The target is uridine kinase.

Target sequence: MSGLSDNRRVLVESVAEEFLHNSRRGRRLVAVEGASDAPAARFADDLATILGERGQHAVRVSLGDVDEATLRRDTIEPFRAGTLPGADEDAVLVVDGRRLLNDAVRGVWHFTVWTLAGDDLPHSGVNVDVDVTDEDSPKRYFYDLCKLPPSFGERRPAAS

Starting binder sequence: MIEVKESRLGRYARIGSLIVWASDVEDAPDAVKVYTRDPDSPEYARLRREVERLHRRILRELRR

The predicted pose of the binder on its target:
Amino acid sequence: MSGLSDNRRVLVESVAEEFLHNSRRGRRLVAVEGASDAPAARFADDLATILGERGQHAVRVSLGDVDEATLRRDTIEPFRAGTLPGADEDAVLVVDGRRLLNDAVRGVWHFTVWTLAGDDLPHSGVNVDVDVTDEDSPKRYFYDLCKLPPSFGERRPAAS
Amino acid sequence: MIEVKESRLGRYARIGSLIVWASDVEDAPDAVKVYTRDPDSPEYARLRREVERLHRRILRELRR
Repeated sequence: MSGLSDNRRVLVESVAEEFLHNSRRGRRLVAVEGASDAPAARFADDLATILGERGQHAVRVSLGDVDEATLRRDTIEPFRAGTLPGADEDAVLVVDGRRLLNDAVRGVWHFTVWTLAGDDLPHSGVNVDVDVTDEDSPKRYFYDLCKLPPSFGERRPAAS
Repeated sequence: MIEVKESRLGRYARIGSLIVWASDVEDAPDAVKVYTRDPDSPEYARLRREVERLHRRILRELRR
């Protein structure tokens, strides 16, 4: 039983559900990074806990700042090969660290989370941006689409 | 006022409290993603209308 507040649990559960909806089987890889290391690590811990409560075999790894070669050699490749401890069939690897979302590696992740607080910037290249300014009541950071006038280019938005 | 800035996450425009990433514009130039913490606020509603009105200028500023 985790010590998560009710509001935090609801948010983390919704993120876990979004991930599982789209990635139900196989060795799946999840990255959690943030503008600051500690909130990202805490979010990754909670996500792994919630995934475990939902019947997943979560493998939790906290990396700090490692380069791409080290990330691939010591974590990604062993997990995919089933040789990393706990990398059973259908396991979920949950990683926090820095430099996880660079263009060179962003394709390895089945799901990505960015945590931010205060004046931190959102990340455009992740599945979920999470505002953790209030750690006990984190919230999704939103985006909206501002459409161009119909006279622009060859656009044909979906007929709706 | 549109302010163009650089960060380690990329180049972006700030319009009041709203953020628009250059990479999002490059990916979908017929629609601009606008990031906000509070989509229900009156400030967001006002700024969103400004972004819709000024989007061509925003694209030009981000491409400099």

All structures here are modeled, so every effect on binding is a prediction rather than a measurement.

R37L+P39Y edits a binder loop where R37 forms a salt bridge with target D131, hydrogen-bonds to the G118 backbone and lies against Y141, while P39 touches target F142. The variant ranks far lower than the starting design, which remains the baseline. It cannot be placed reliably on the target; losing the arginine's polar contacts may contribute.

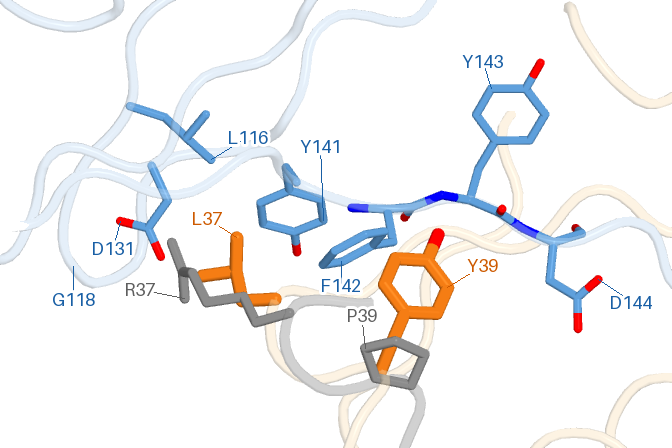
R37L+P39Y laid onto the earlier pose near target G118, D131, Y141 and F142, with old side chains gray, new ones orange and target residues blue. In every panel, a dashed line is a polar contact in that particular model; the text goes by what most predictions agree on, which may be fewer bonds.

E52R+H55L changes the binder's second helix, where E52 touches target C146 and H55 touches target L148 and P149. The pair is predicted to strengthen binding and becomes the baseline. R52 now meets target P149, and L55 meets C146 and L148. Leucine plausibly suits this nonpolar patch better than histidine, though either edit could be responsible.

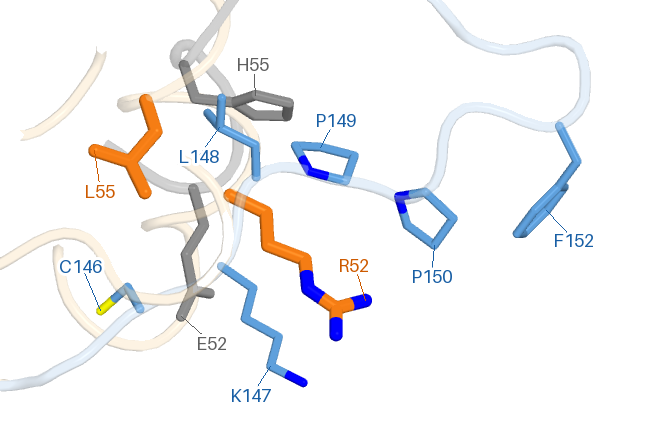
E52R+H55L beside target C146, L148 and P149.

Y35E+R64K replaces a fourth-strand tyrosine resting on target P122, Y141 and Y143, and a terminal arginine with no lasting contact. It underperforms in silico. E35 touches target P122, S124 and Y141 but loses Y143, and its closeness to target D129 suggests charge repulsion.

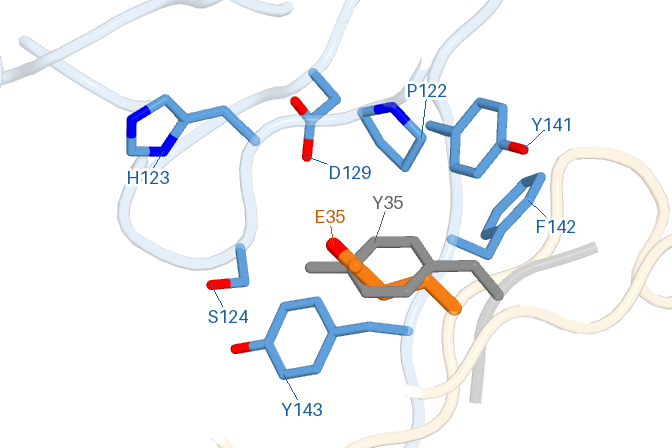
Y35E among target P122, D129, Y141 and Y143.

K33E+L55I alters the binder lysine lying on target Y143 and the leucine against target C146 and L148. Binding is predicted to weaken sharply. No dependable bound structure emerges, so the charge reversal cannot be separated from the effect of putting a beta-branched residue in a helix.

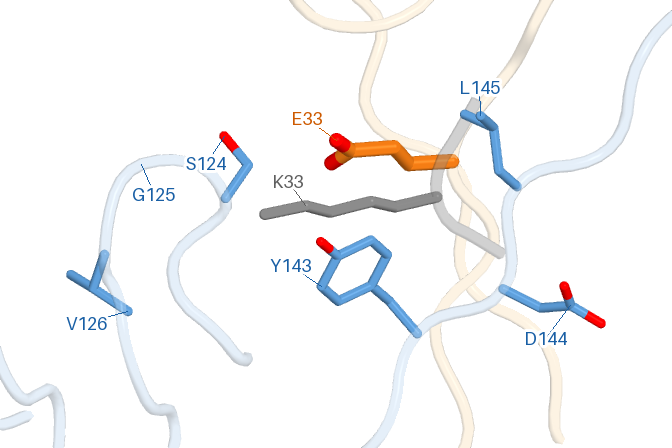
Binder edit K33E near target V126 and Y143.

Y35R+R37H exchanges the tyrosine on target P122, Y141 and Y143 and the arginine that engages target G118 and D131. This variant ranks lower. R35 keeps the tyrosine's partners and adds a salt bridge to target D129 and a bond to the S124 backbone, but H37 retains only target Y141. The losses at binder position 37 may outweigh those gains.

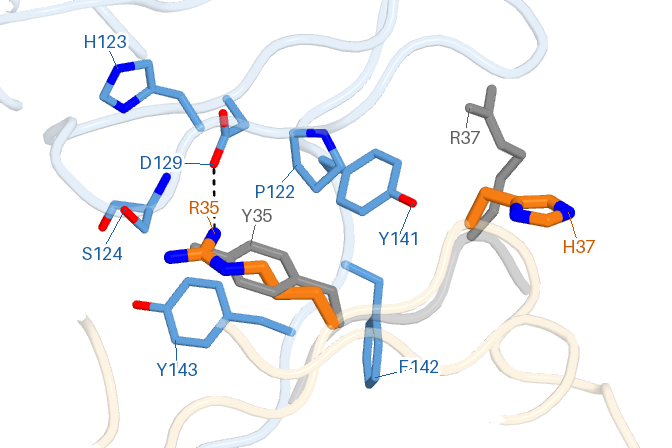
Y35R+R37H near target S124, D129 and Y141.

In W21R+T36G, the original tryptophan covers target L121, P122 and S124 and bonds to the P122 backbone, while the threonine touches target F142 and pairs with its backbone. The edits are predicted to destabilize the complex greatly. With no trustworthy placement, lost nonpolar surface and glycine's flexibility are only possible causes.

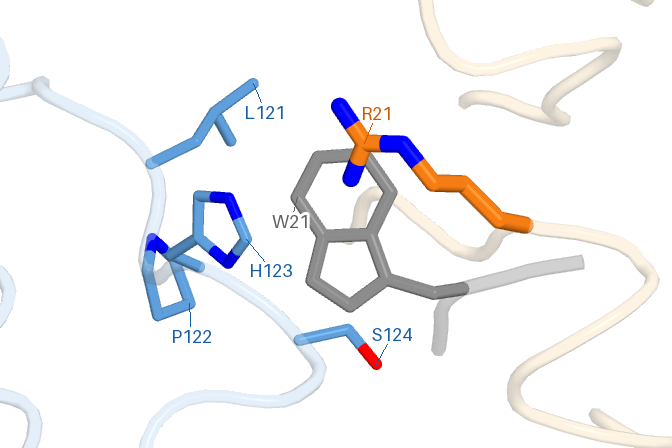
W21R laid onto the earlier pose beside target L121, P122 and S124.

K33S+Y44H shortens the lysine on target Y143 and replaces a second-helix tyrosine that touches target F142 and hydrogen-bonds to D144. The variant underperforms badly in silico. Its position on the target is uncertain, but both smaller side chains may fall short of their partners.

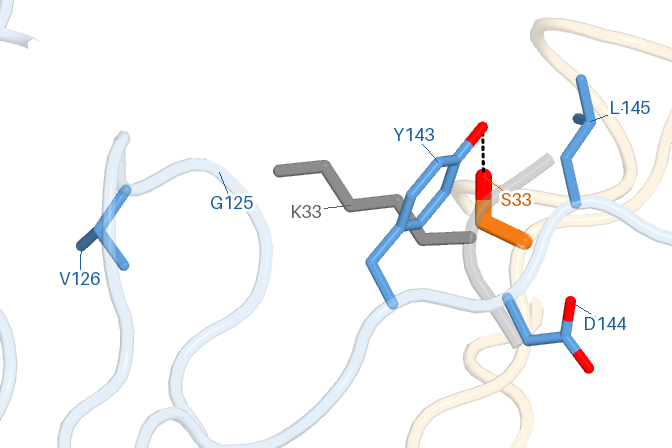
K33S near target V126, Y143 and L145.

W21F+R56P changes the tryptophan over target L121, P122 and S124, plus a helical arginine that touches target P149 and pairs with E154. Predicted binding weakens. F21 touches only target P122 and cannot donate the tryptophan's hydrogen bond. P56 makes no lasting contact, and proline probably disturbs the helix.

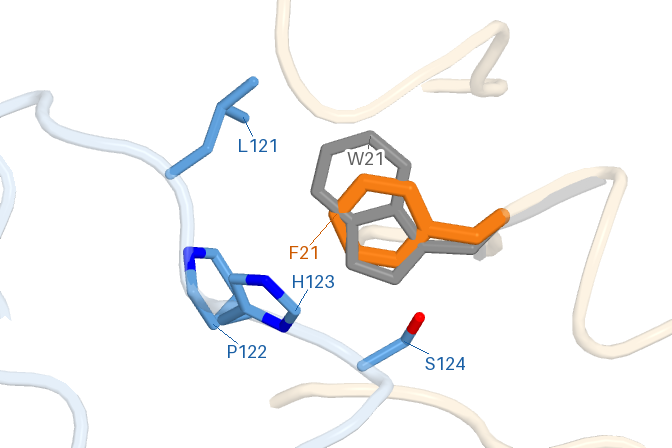
W21F beside target L121, P122 and S124.

R14K+V25L edits two peripheral binder residues: R14 in the second strand grazes target L121, and V25 in the first helix grazes target L148. The variant ranks far higher, and both edits enter the baseline. K14 has no persistent partner, whereas L25 settles against target L148. Leucine's longer nonpolar reach is the likelier explanation, although neither edit is tested alone.

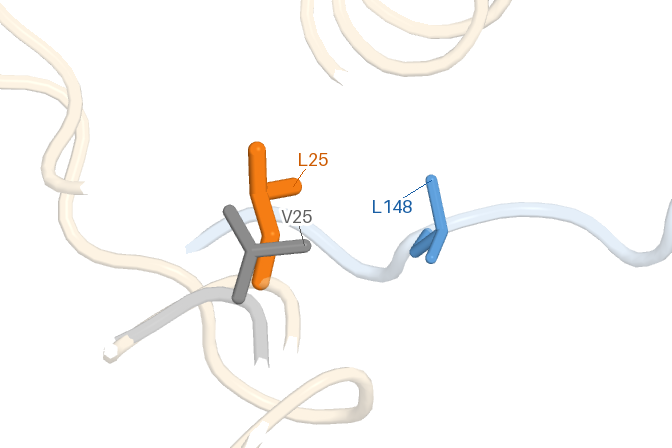
V25L beside target L148.

V32L+Y44S replaces a fourth-strand valine whose backbone pairs with target C146, and the tyrosine contacting target F142 and D144. It is predicted to weaken binding considerably. L32 preserves the backbone bond, but S44 loses both partners, which points tentatively to the missing tyrosine.

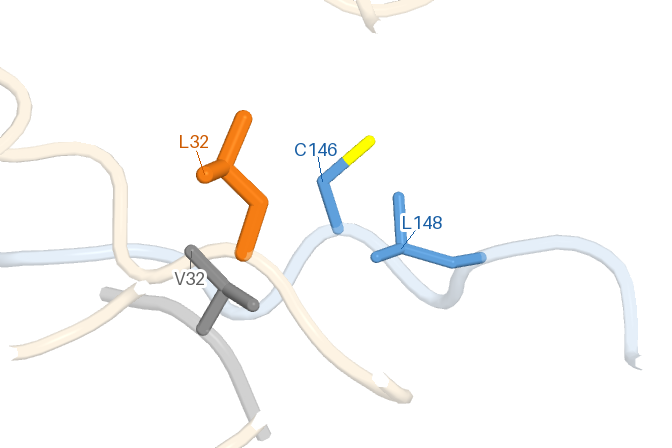
V32L near target C146 and L148.

I19L+W21N changes the binder's third strand. I19 only brushes target L121, P122 and Y141, while W21 lies on target L121 and S124 and bonds to the P122 backbone. The pair outperforms the baseline in silico and is carried forward. L19 sits against target L121 and P122, N21 just skims S124, and binder R8 gains a salt bridge to target E33 and a bond to the G34 backbone. These gains may more than repay the loss of tryptophan.

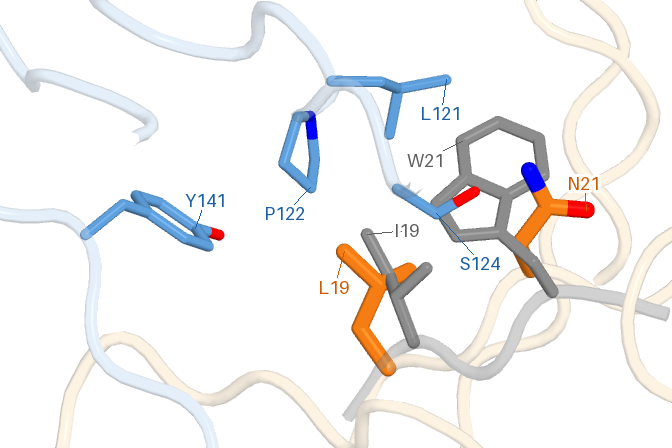
I19L+W21N near target L121, P122, S124 and Y141.

V32I+R56P alters the valine that pairs with target C146 and touches L148, and the arginine now resting on target F152. The result ranks far lower. I32 keeps both contacts while P56 holds none, so lost packing and a distorted helix are plausible causes.

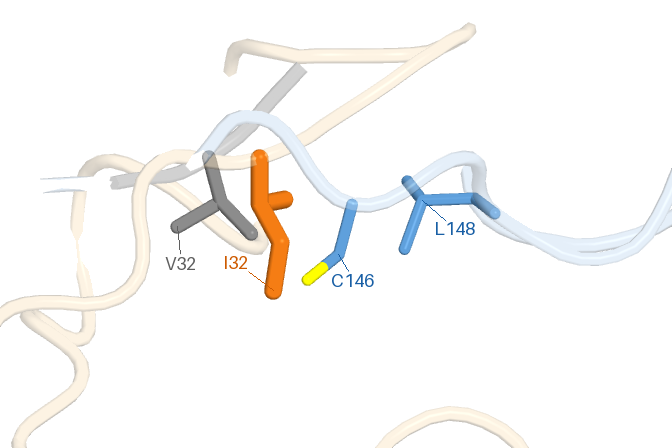
V32I beside target C146 and L148.

K33R+Y44R replaces a lysine that now bonds to the backbone of target S124 and V126 while lying along Y143, and the tyrosine bonded to target D144. The complex is predicted to be strongly destabilized. R33 keeps only target Y143, and R44 forms a salt bridge with D144. Arginine's broad tip may fit the backbone site poorly, and the new charge pair does not rescue the variant.

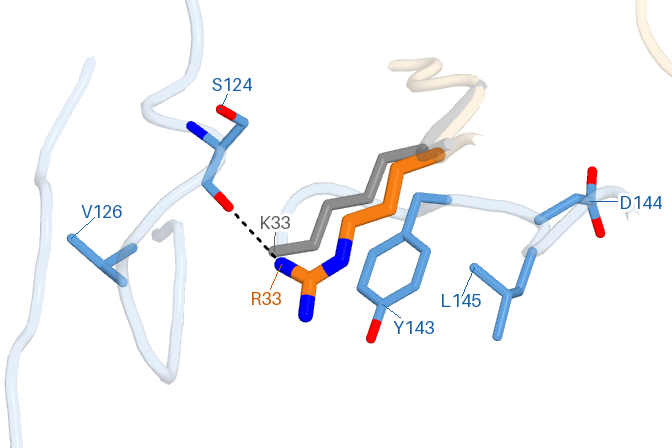
K33R near target S124, V126 and Y143.

P29D+V51I edits a loop proline on target L148 and a helical valine on target C146. It underperforms by a wide margin in silico. D29 loses its contact, and I51 scarcely reaches target C146. Aspartate likely suits this nonpolar patch poorly, and the bulkier isoleucine may shift the helix.

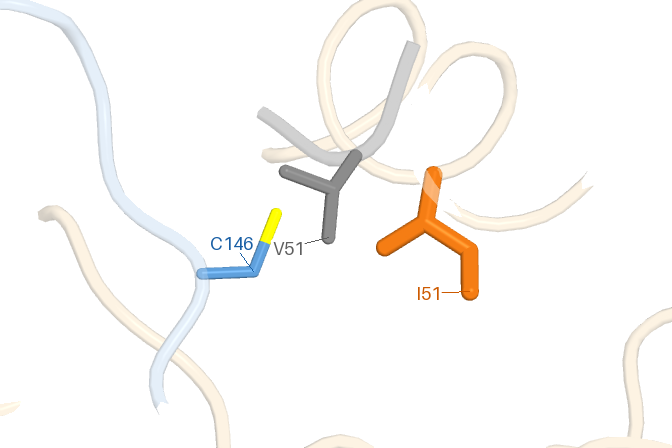
V51I beside target C146, with the old binder laid onto the new pose.

In Y12F+A31T, the tyrosine covers target L121 and P122 and bonds to the P122 backbone, while the alanine touches target L145 and K147. Predicted binding is essentially unchanged, and the baseline stays. F12 keeps the packing without the bond, and T31 touches only target K147. The ring therefore seems to matter more than its hydroxyl.

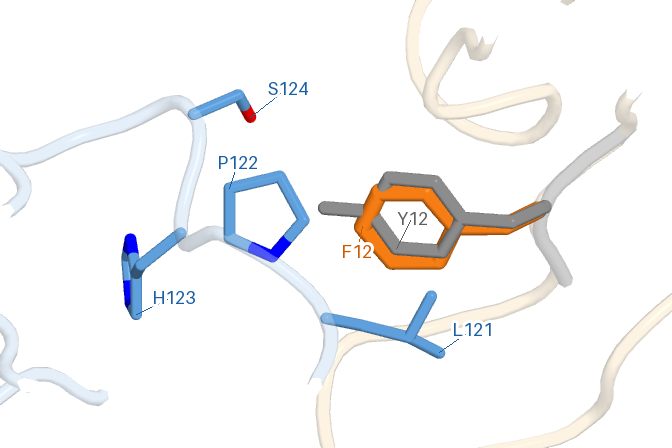
Y12F beside target L121 and P122.

R37L+R56W removes the arginine engaging target G118, D120, D131 and Y141, and the one on target F152. The variant ranks lower. L37 touches target K139 and Y141, while W56 spreads over target L148, P149 and S151. That added surface apparently fails to replace the salt bridge and hydrogen bonds of binder R37.

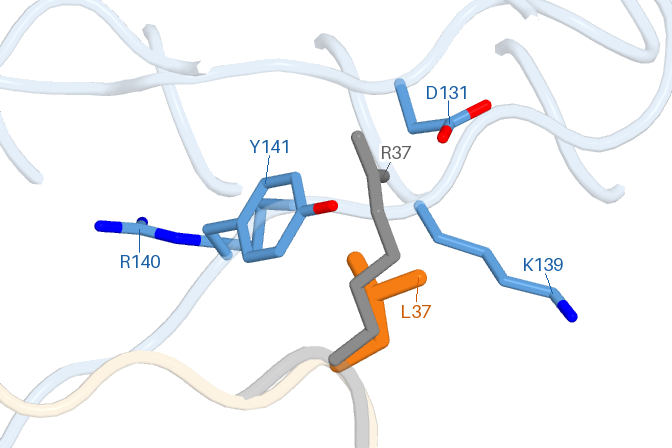
R37L near target D131, K139 and Y141, with the old binder laid onto the new pose.

L9F+Y44N changes a loop leucine against target W114 and H123, along with the tyrosine bonded to target D144. This is predicted to weaken binding greatly. F9 retains its neighbors and adds target L101 and S124, but N44 has no lasting partner. Tyrosine loss is again suspect, though the larger ring at binder position 9 may share the blame.

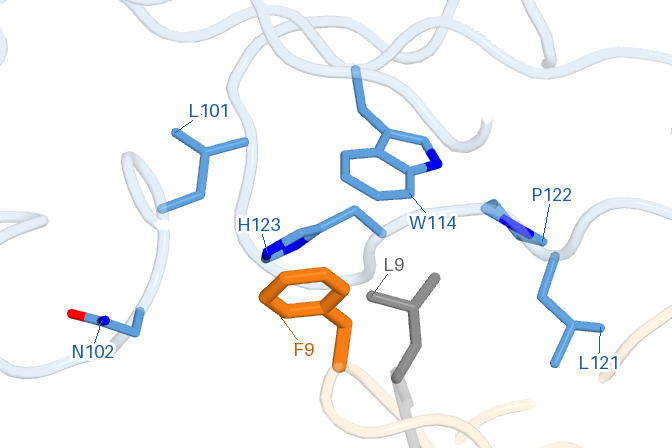
L9F among target L101, W114 and H123.

L19I+R56P swaps the leucine on target L121 and P122 and the arginine on target F152. In silico, it underperforms. I19 keeps both partners and adds target D119, P56 touches target L148 instead of F152, and binder Y12 moves off target P122. Either helix strain or this rearrangement could explain the result.

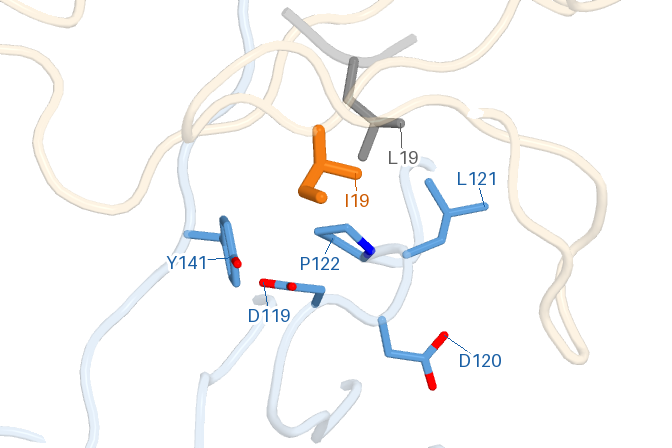
L19I near target D119, L121 and P122.

L19I+N21F changes that same leucine on target L121 and P122, and the asparagine skimming target S124. It ranks far below the baseline. F21 lies against target P122 and S124, but I19 only brushes L121 and Y141, and binder K5, R8 and Y12 each lose a contact. The combination may unsettle the fit around this target loop.

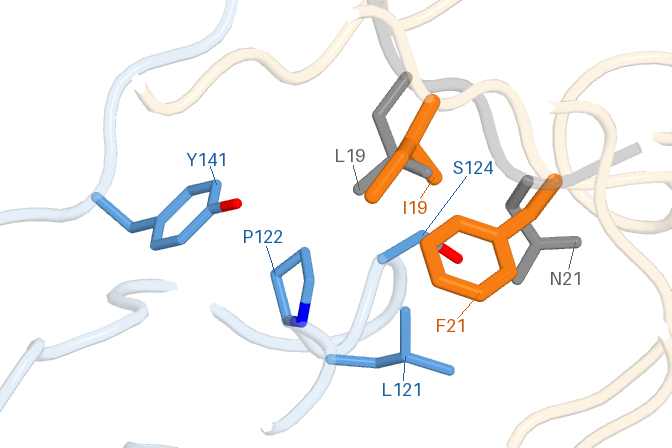
L19I+N21F near target L121, P122, S124 and Y141.

The best design carries R14K+I19L+W21N+V25L+E52R+H55L. It ranks far higher than the start, and its interface is modeled with confidence.

Final binder sequence: MIEVKESRLGRYAKIGSLLVNASDLEDAPDAVKVYTRDPDSPEYARLRREVRRLLRRILRELRR

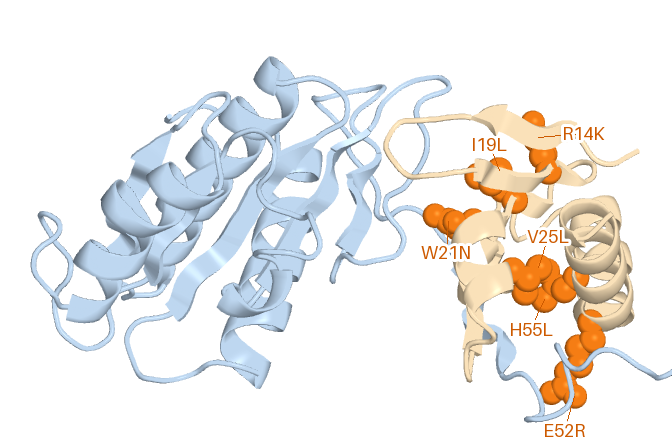
The final complex, with the target pale blue, the binder pale orange and side chains that differ from the start as orange spheres.

The predictions favor a binder whose backbone at D30, V32, V34 and T36 pairs with target L148, C146, D144 and F142. Around that pairing, they favor specific polar side chains: lysine at binder position 33 for the target S124 and V126 backbone, arginine at 37 for target D131 and the G118 and D120 backbone, and tyrosine at 44 for target D144. Every variant replacing one of these ranks lower, though always alongside a second edit.

Nonpolar contacts complete the modeled interface. The target's L121 and P122 loop suits an aromatic ring at binder position 12, tyrosine at 35, and leucine at 19 paired with asparagine at 21. The target stretch from C146 to F152 suits binder P29 and V51, with leucines at 25 and 55, both of which end up against target F152. The predictions argue against acidic residues at binder positions 29, 33 and 35, proline at 56 within the helix, and giving up a well-placed polar contact for extra bulk elsewhere.